Q: A tyrosine, with its broad ring and hydroxyl tip, stands out on a helix at this target site. What protein does it belong to, and what are the starting sequences?

A: The target is a transcriptional repressor from Actinomycetes, possibly just one domain of it, and the design is a 77-residue minibinder. All structures and binding effects here are computed, not measured.

Target: MTAHTRLALRLTPQRRAVLEALRASHDHPTAAELLSRVQQRSPGVGPATVYRTLGLLVRSGLAIEVNIGDGGGARYDGNTGPHDHLVCTRCRRVVDIVQPRPDLSGVAGTGFAVTGYDLLVYGICPDCQERWGTADAEETYPC

Starting binder: GKYDLKELKKGPDGSIEVEIDGKPVTIERAKKDGMLLIAIIKKKGTSEKEVKELVKELKEEFPNNKKYTVNIDVEEQ

Computed backbone of the complex, before any changes:
Amino acid sequence: MTAHTRLALRLTPQRRAVLEALRASHDHPTAAELLSRVQQRSPGVGPATVYRTLGLLVRSGLAIEVNIGDGGGARYDGNTGPHDHLVCTRCRRVVDIVQPRPDLSGVAGTGFAVTGYDLLVYGICPDCQERWGTADAEETYPC
Amino acid sequence: GKYDLKELKKGPDGSIEVEIDGKPVTIERAKKDGMLLIAIIKKKGTSEKEVKELVKELKEEFPNNKKYTVNIDVEEQ
Repeated sequence: MTAHTRLALRLTPQRRAVLEALRASHDHPTAAELLSRVQQRSPGVGPATVYRTLGLLVRSGLAIEVNIGDGGGARYDGNTGPHDHLVCTRCRRVVDIVQPRPDLSGVAGTGFAVTGYDLLVYGICPDCQERWGTADAEETYPC
Repeated sequence: GKYDLKELKKGPDGSIEVEIDGKPVTIERAKKDGMLLIAIIKKKGTSEKEVKELVKELKEEFPNNKKYTVNIDVEEQ
């Protein structure tokens, strides 16, 4: 963990419950999925706390927002170490992958001060391949 | 009402501070995914009756409608 990725974060007990649930979730939940999980142990925590906490965690570098473009809303990753994401286009499962960082030296000529990148790799997970094969479909199937 | 909520209505997100029995209470508002999200952040020992009254006023100022559902949460610091 680098010093620049972690800011002091003041957490209410309710917000801490959200952070702990996210850290325990390795399947990159949506806010709605995370709300359901938080409420199992902390029933008084509602949508306002969950959504606002996720926003705060992303701004503070304690979570990563992953947008897979499926209309189901953003997914959240409580693992902020260096990694990229692999997305199954059938079941929308998101898997962490660790690979060499891409060469970004070409951006230097643009004058941009680079603050990060997102890399999403799309494919079909092994479970969906076993169930449905690898054919490109217009629809996502449950795994 | 008992609380001046005008500044909370401004912009896509809003935040104000009020007092209940001399203790600060922060009210945060945001819009997301068809929801209006309101968090009340209070100190330990803040009157539960007064917080319930604040929630009632917030529901009156921000009623559910066809465009979005209002969610109000109370947090304690």

The tyrosine is the target's Tyr51, on a helix with Pro47, Ala48, Thr49 and Arg52. Nearby lie its Thr12, Gln14 and Arg15. Each round changes the parent, meaning the best binder so far.

Q: The first round makes Lys32Asn, on the binder's second strand. What happens?

A: Predicted affinity is lower. The parent's Lys32 rests against the target's Tyr51, while the variant cannot be placed with confidence. Asparagine may be too short to cover the ring as lysine does.

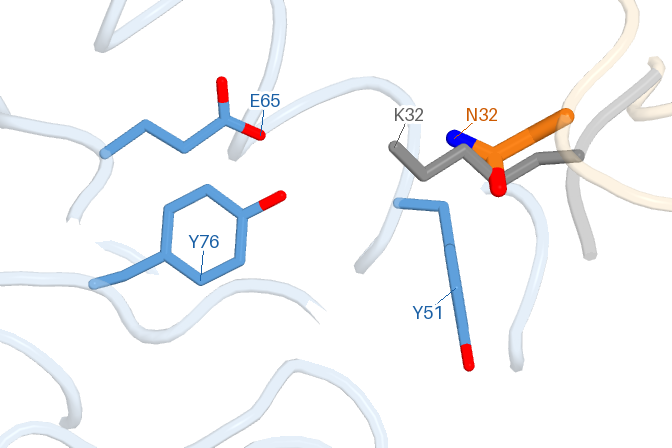
Lys32Asn near the target's Tyr51, Glu65 and Tyr76, with the old side chain gray, the new one orange and target residues blue. In every panel, a dashed line is a polar contact in that particular model; the text counts only contacts that most of the models share.

Q: What about Val74His, on the fourth strand?

A: It is expected to reduce affinity sharply. Val74 only grazes the target's Gln14, which doesn't explain so large an effect, and the variant's pose is uncertain. Valine suits strands, so a larger polar ring might disturb the binder itself.

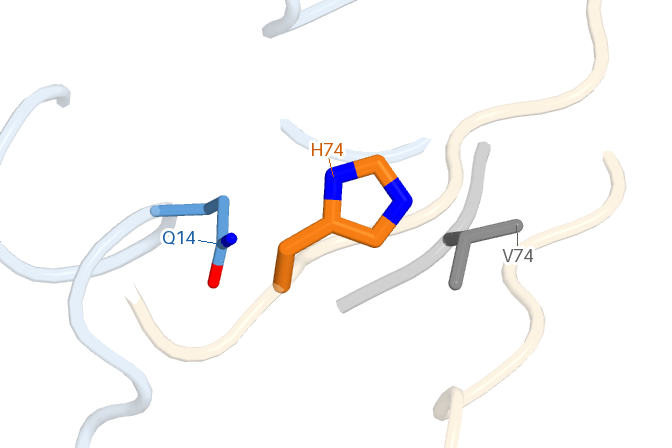
Val74His, overlaid on the parent's pose, beside the target's Gln14.

Q: How does Glu28Leu + Lys32Arg + Ile41Tyr fare?

A: This is a far poorer predicted binder, with no reliable pose. In the parent, Glu28 forms salt bridges with the target's Arg15 and Arg52, Lys32 lies on its Tyr51, and Ile41 brushes its Thr12 and Arg15. Leucine cannot make those salt bridges, but with three changes together, none can be singled out.

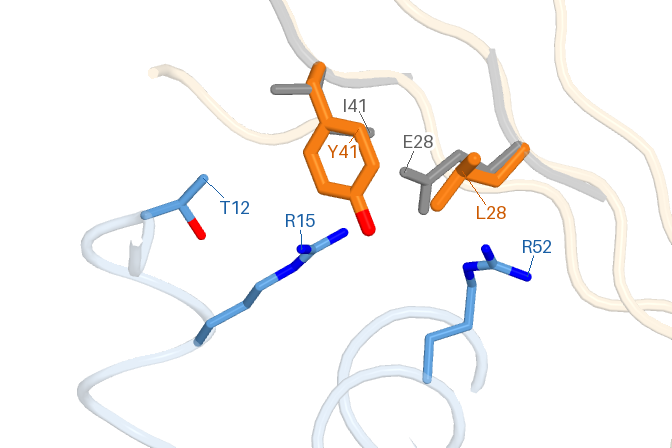
Glu28Leu and Ile41Tyr, overlaid on the parent's pose, with the target's Thr12, Arg15 and Arg52.

Q: And Glu28Lys + Met35Leu + Gln77Val?

A: The predicted effect is negative, and the pose is again doubtful. Lysine puts a positive charge where Glu28 paired with two target arginines, a plausible cost. However, the round also replaces Met35, which leans on the target's Tyr51, and Gln77, which skims its Arg10 and Thr12, so the cause stays open.

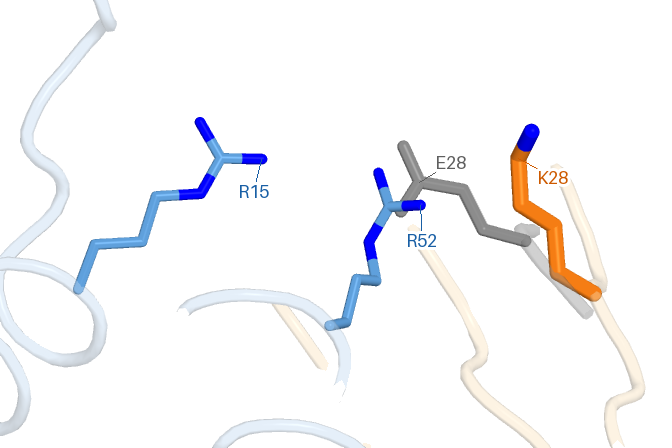
Glu28Lys with the target's Arg15 and Arg52.

Q: What does Glu75Ala do, on the fourth strand?

A: Predicted affinity is much lower. Glu75 hydrogen-bonds to the target's Thr12 and Thr49, forms a salt bridge with its Arg15, and fits against all three and Gln14. The variant has no trustworthy pose, but a methyl group can supply neither those polar bonds nor that reach.

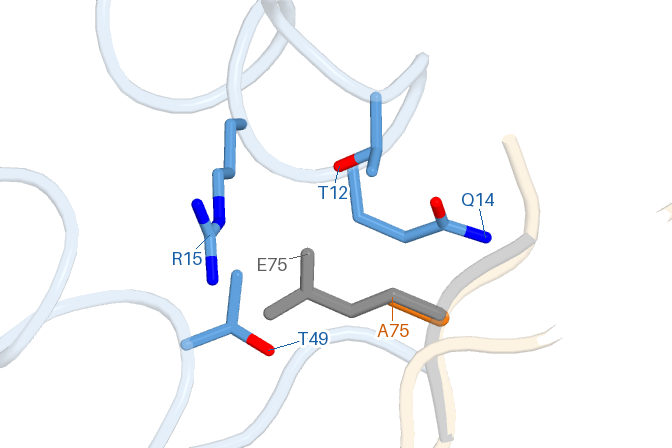
Glu75Ala, overlaid on the parent's pose, among the target's Thr12, Gln14, Arg15 and Thr49.

Q: What comes of Lys32Met?

A: It makes a poorer predicted binder, whose placement is unsure. Methionine is long enough that it might replace lysine against the target's Tyr51, so length alone seems insufficient. Both it and asparagine lack the positive charge, which could suit the aromatic ring or the target's nearby Glu65.

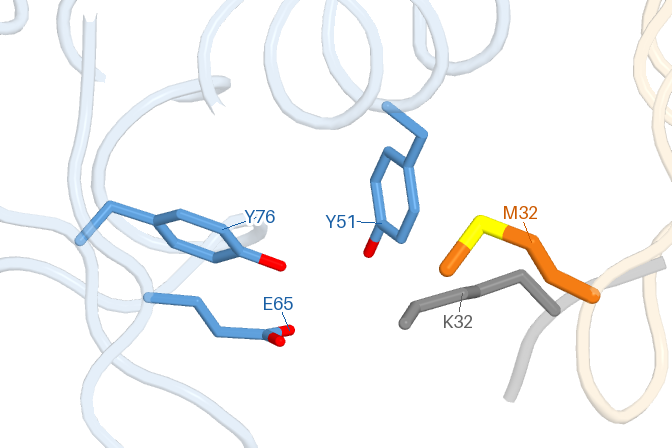
Lys32Met near the target's Tyr51, Glu65 and Tyr76.

Q: What is the outcome of Ile38Val + Ile41Lys + Asn71Met?

A: The predicted effect is strongly negative, with no dependable pose. The parent's Asn71 sits against the target's Pro47, while Ile38 just reaches its Ala48 and Ile41 its Thr12 and Arg15. A lysine near that arginine could be repelled, and losing two strand isoleucines could loosen the binder, but the changes aren't separated.

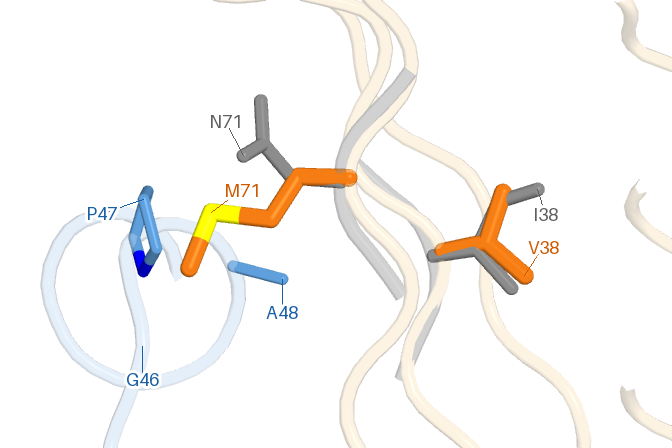
Asn71Met and Ile38Val, overlaid on the parent's pose, by the target's Gly46, Pro47 and Ala48.

Q: How does Val74Ile compare with the parent?

A: Predicted affinity is essentially unchanged, so valine stays. Both residues make only glancing contact with the target's Gln14. Isoleucine shares valine's branched, nonpolar character, which may be why it is tolerated where histidine is not.

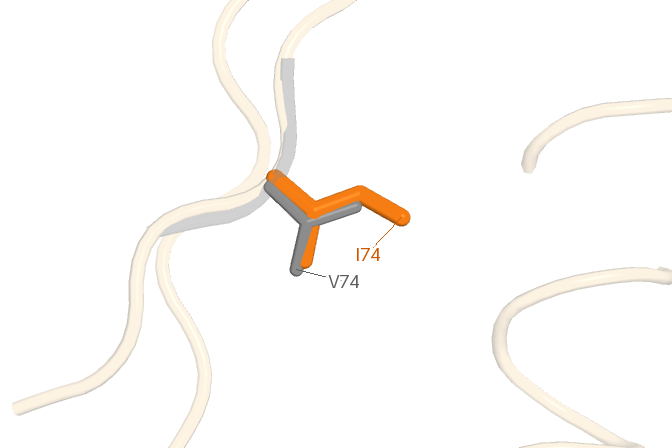
Val74Ile, with no target residue close enough to be drawn.

Q: What about Asn71His, on the same strand?

A: It is expected to enhance affinity, and it enters the parent. Histidine meets the target's Pro47 as asparagine did, and its flat ring may fit the proline better. Elsewhere, the binder's Leu37 gains contact with the target's Arg52, while the binder's Asp73 loses a hydrogen bond to the target's Thr49 side chain. The contacts alone don't settle the reason.

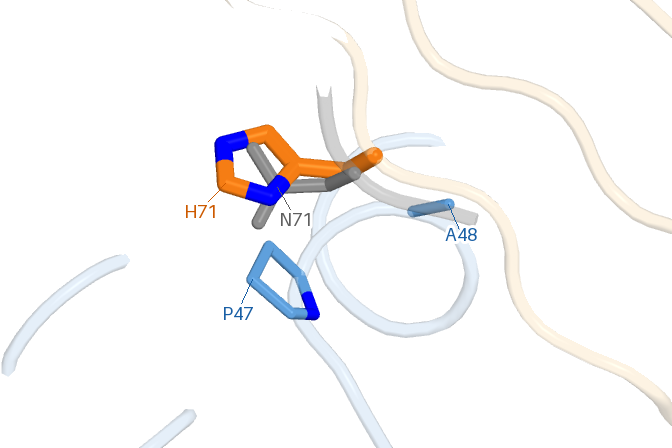
Asn71His beside the target's Pro47 and Ala48.

Q: Two positions along, what does Asp73Ser do?

A: Predicted affinity is far lower. The parent's Asp73 nestles against the target's Gly46 and Ala48 and hydrogen-bonds to the backbone of its Ala48 and Thr49. This is the start of a helix, where exposed backbone NH groups welcome a negative charge. Serine, shorter and neutral, probably caps it less well, though its pose is unresolved.

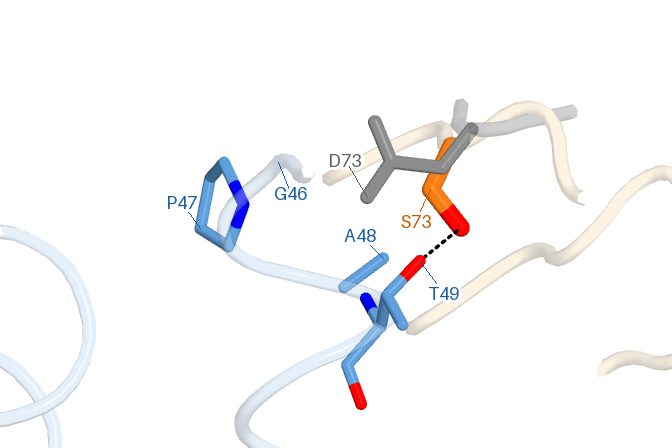
Asp73Ser with the target's Gly46, Pro47, Ala48 and Thr49.

Q: How does Ala39Asn fare, on the third strand?

A: This is a better predicted binder and becomes the parent. Alanine hardly reached the target's Arg15 and Arg52. Asparagine hydrogen-bonds to the backbone of the target's Ala48 and fits against that residue and Arg52, apparently filling a polar gap. The binder's Asp73 regains its bond to the target's Thr49 side chain, while Glu75 loses its own bond there and Leu37 loses contact with the target's Arg52.

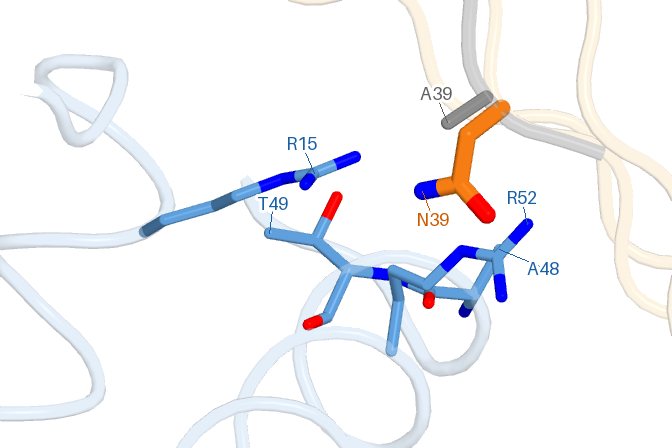
Ala39Asn among the target's Arg15, Ala48, Thr49 and Arg52.

Q: And Asn39Ser at that position?

A: It is expected to reduce affinity, so asparagine remains. Serine loses the backbone bond and makes only faint contact with the target's Ala48 and Arg52, although the binder's Glu75 recovers its bond to the target's Thr49. Like alanine, serine seems too short for the gap.

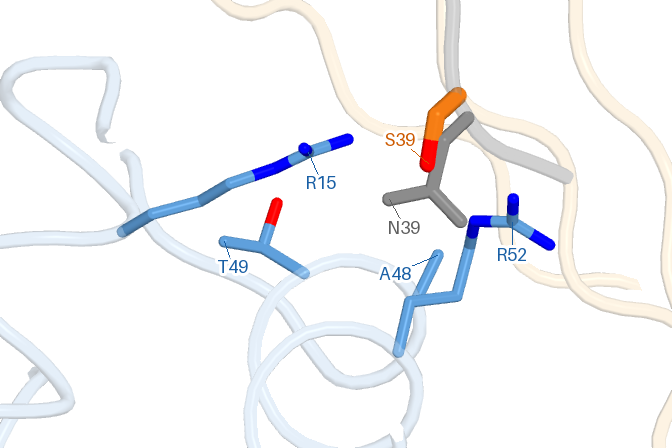
Asn39Ser among the target's Arg15, Ala48, Thr49 and Arg52.

Q: What follows from Glu75Arg?

A: The result is a much poorer predicted binder that cannot be confidently positioned. Glu75 bonds to the target's Thr12 and pairs with its Arg15, whereas arginine would bring bulk and a like charge. Together with the alanine result, this suggests the position needs its carboxylate.

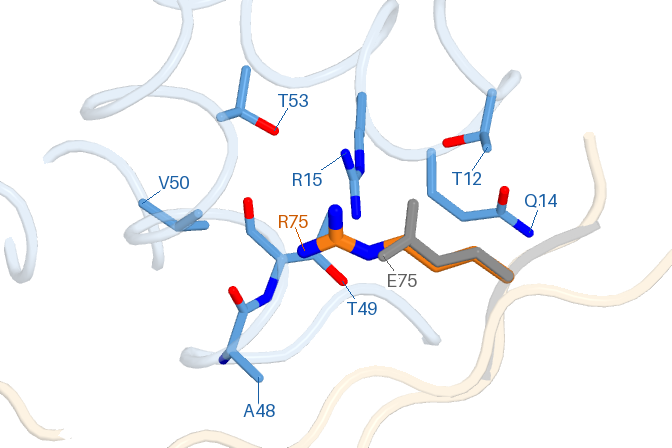
Glu75Arg, overlaid on the parent's pose, near the target's Thr12, Gln14, Arg15 and Thr49.

Q: What about Glu28Arg?

A: The predicted effect is negative. The new arginine still lies against the target's Arg52, but the salt bridges to that residue and Arg15 are gone, and two positive charges now sit close together. This single change supports the inference that acidity matters at position 28.

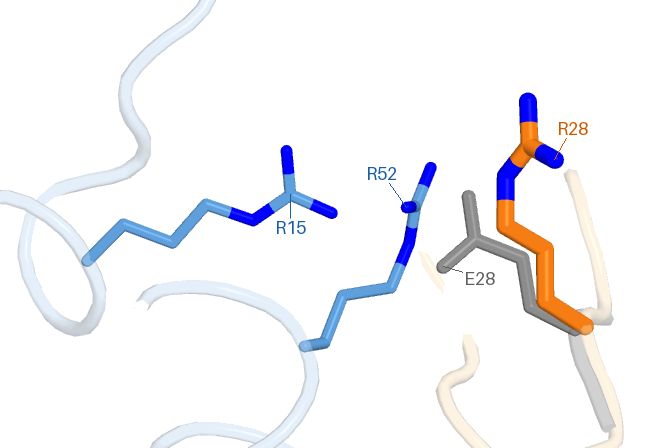
Glu28Arg with the target's Arg15 and Arg52.

Q: How does Ala30Leu + Asp33Glu + Val70Gln turn out?

A: Predicted affinity is higher, and all three are carried forward. Ala30 had no steady target contact, but Leu30 lies against the target's Tyr51. In the binder's adjoining loop, Asp33 only brushed that tyrosine, while the longer Glu33 rests on it and hydrogen-bonds both to it and to the backbone of the target's Ala74. Position 70 makes no lasting target contact before or after.

Elsewhere, the binder's Arg29 backbone bonds to the target's Arg52, Lys32 forms a salt bridge with the target's Glu65, and Asn39 bonds to the target's Thr49. Enclosing the tyrosine more fully is a plausible explanation, but no single change can take the credit.

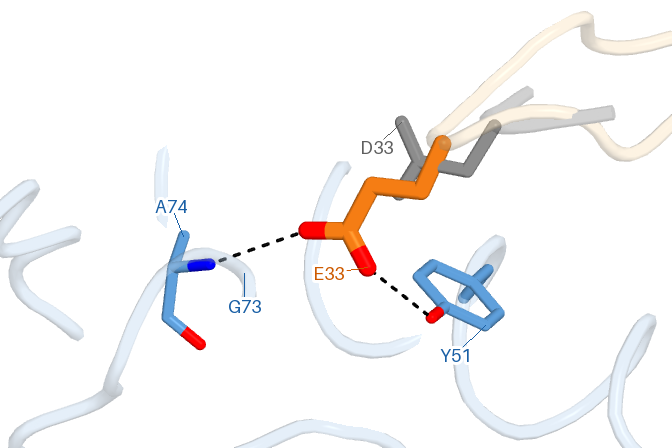
Asp33Glu with the target's Tyr51, Gly73 and Ala74.

Q: What does Glu48Lys do, in the binder's helix?

A: The predicted effect is neutral, and the parent keeps glutamate. Neither side chain has steady contact with the target, which probably explains why reversing this charge matters so little.

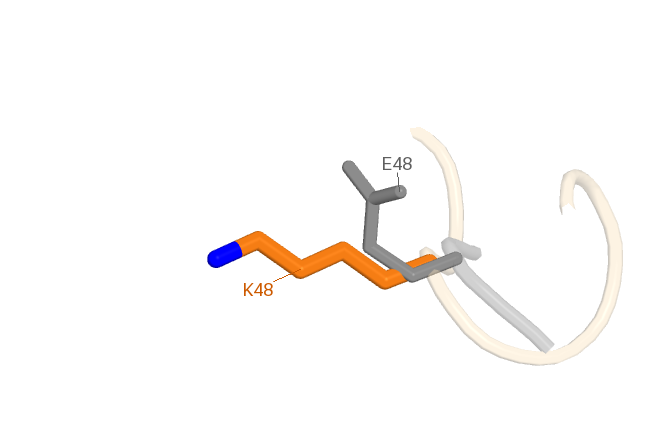
Glu48Lys, with no target residue close enough to be drawn.

Q: Which design is best overall?

A: It is the one carrying Ala30Leu + Asp33Glu + Ala39Asn + Val70Gln + Asn71His. Its predicted affinity is far higher than the starting binder's, and its interface is modelled with confidence.

Final binder: GKYDLKELKKGPDGSIEVEIDGKPVTIERLKKEGMLLINIIKKKGTSEKEVKELVKELKEEFPNNKKYTQHIDVEEQ

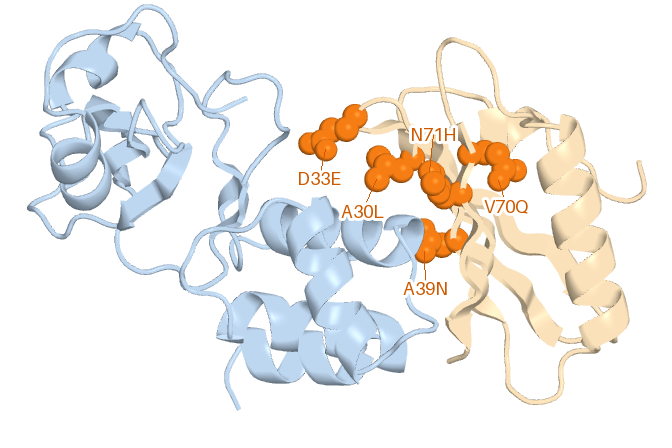
The final complex, with the target pale blue, the binder pale orange and side chains that differ from the start as orange spheres.

Q: What does this target want from a binder?

A: The predictions favor three acidic anchors: Glu28 facing the target's Arg15 and Arg52, Glu75 meeting its Thr12 and Arg15, and Asp73 capping its helix at Gly46 to Thr49. Along that helix, they favor an amide at binder position 39 that reaches the target's Ala48 backbone, and histidine at 71 against its Pro47.

Around the target's Tyr51, the favored design supplies nonpolar surface from Leu30, Met35 and Leu37, a hydrogen bond from Glu33, and the long, positive Lys32, which also reaches the target's Glu65. The individual worth of positions 30, 33, 35 and 37 is not established.

The predictions argue against positive charges at binder positions 28 and 75, small neutral side chains at 39, 73 and 75, and uncharged replacements at 32. At 74, they favor keeping a branched, nonpolar residue over histidine, even though it hardly meets the target.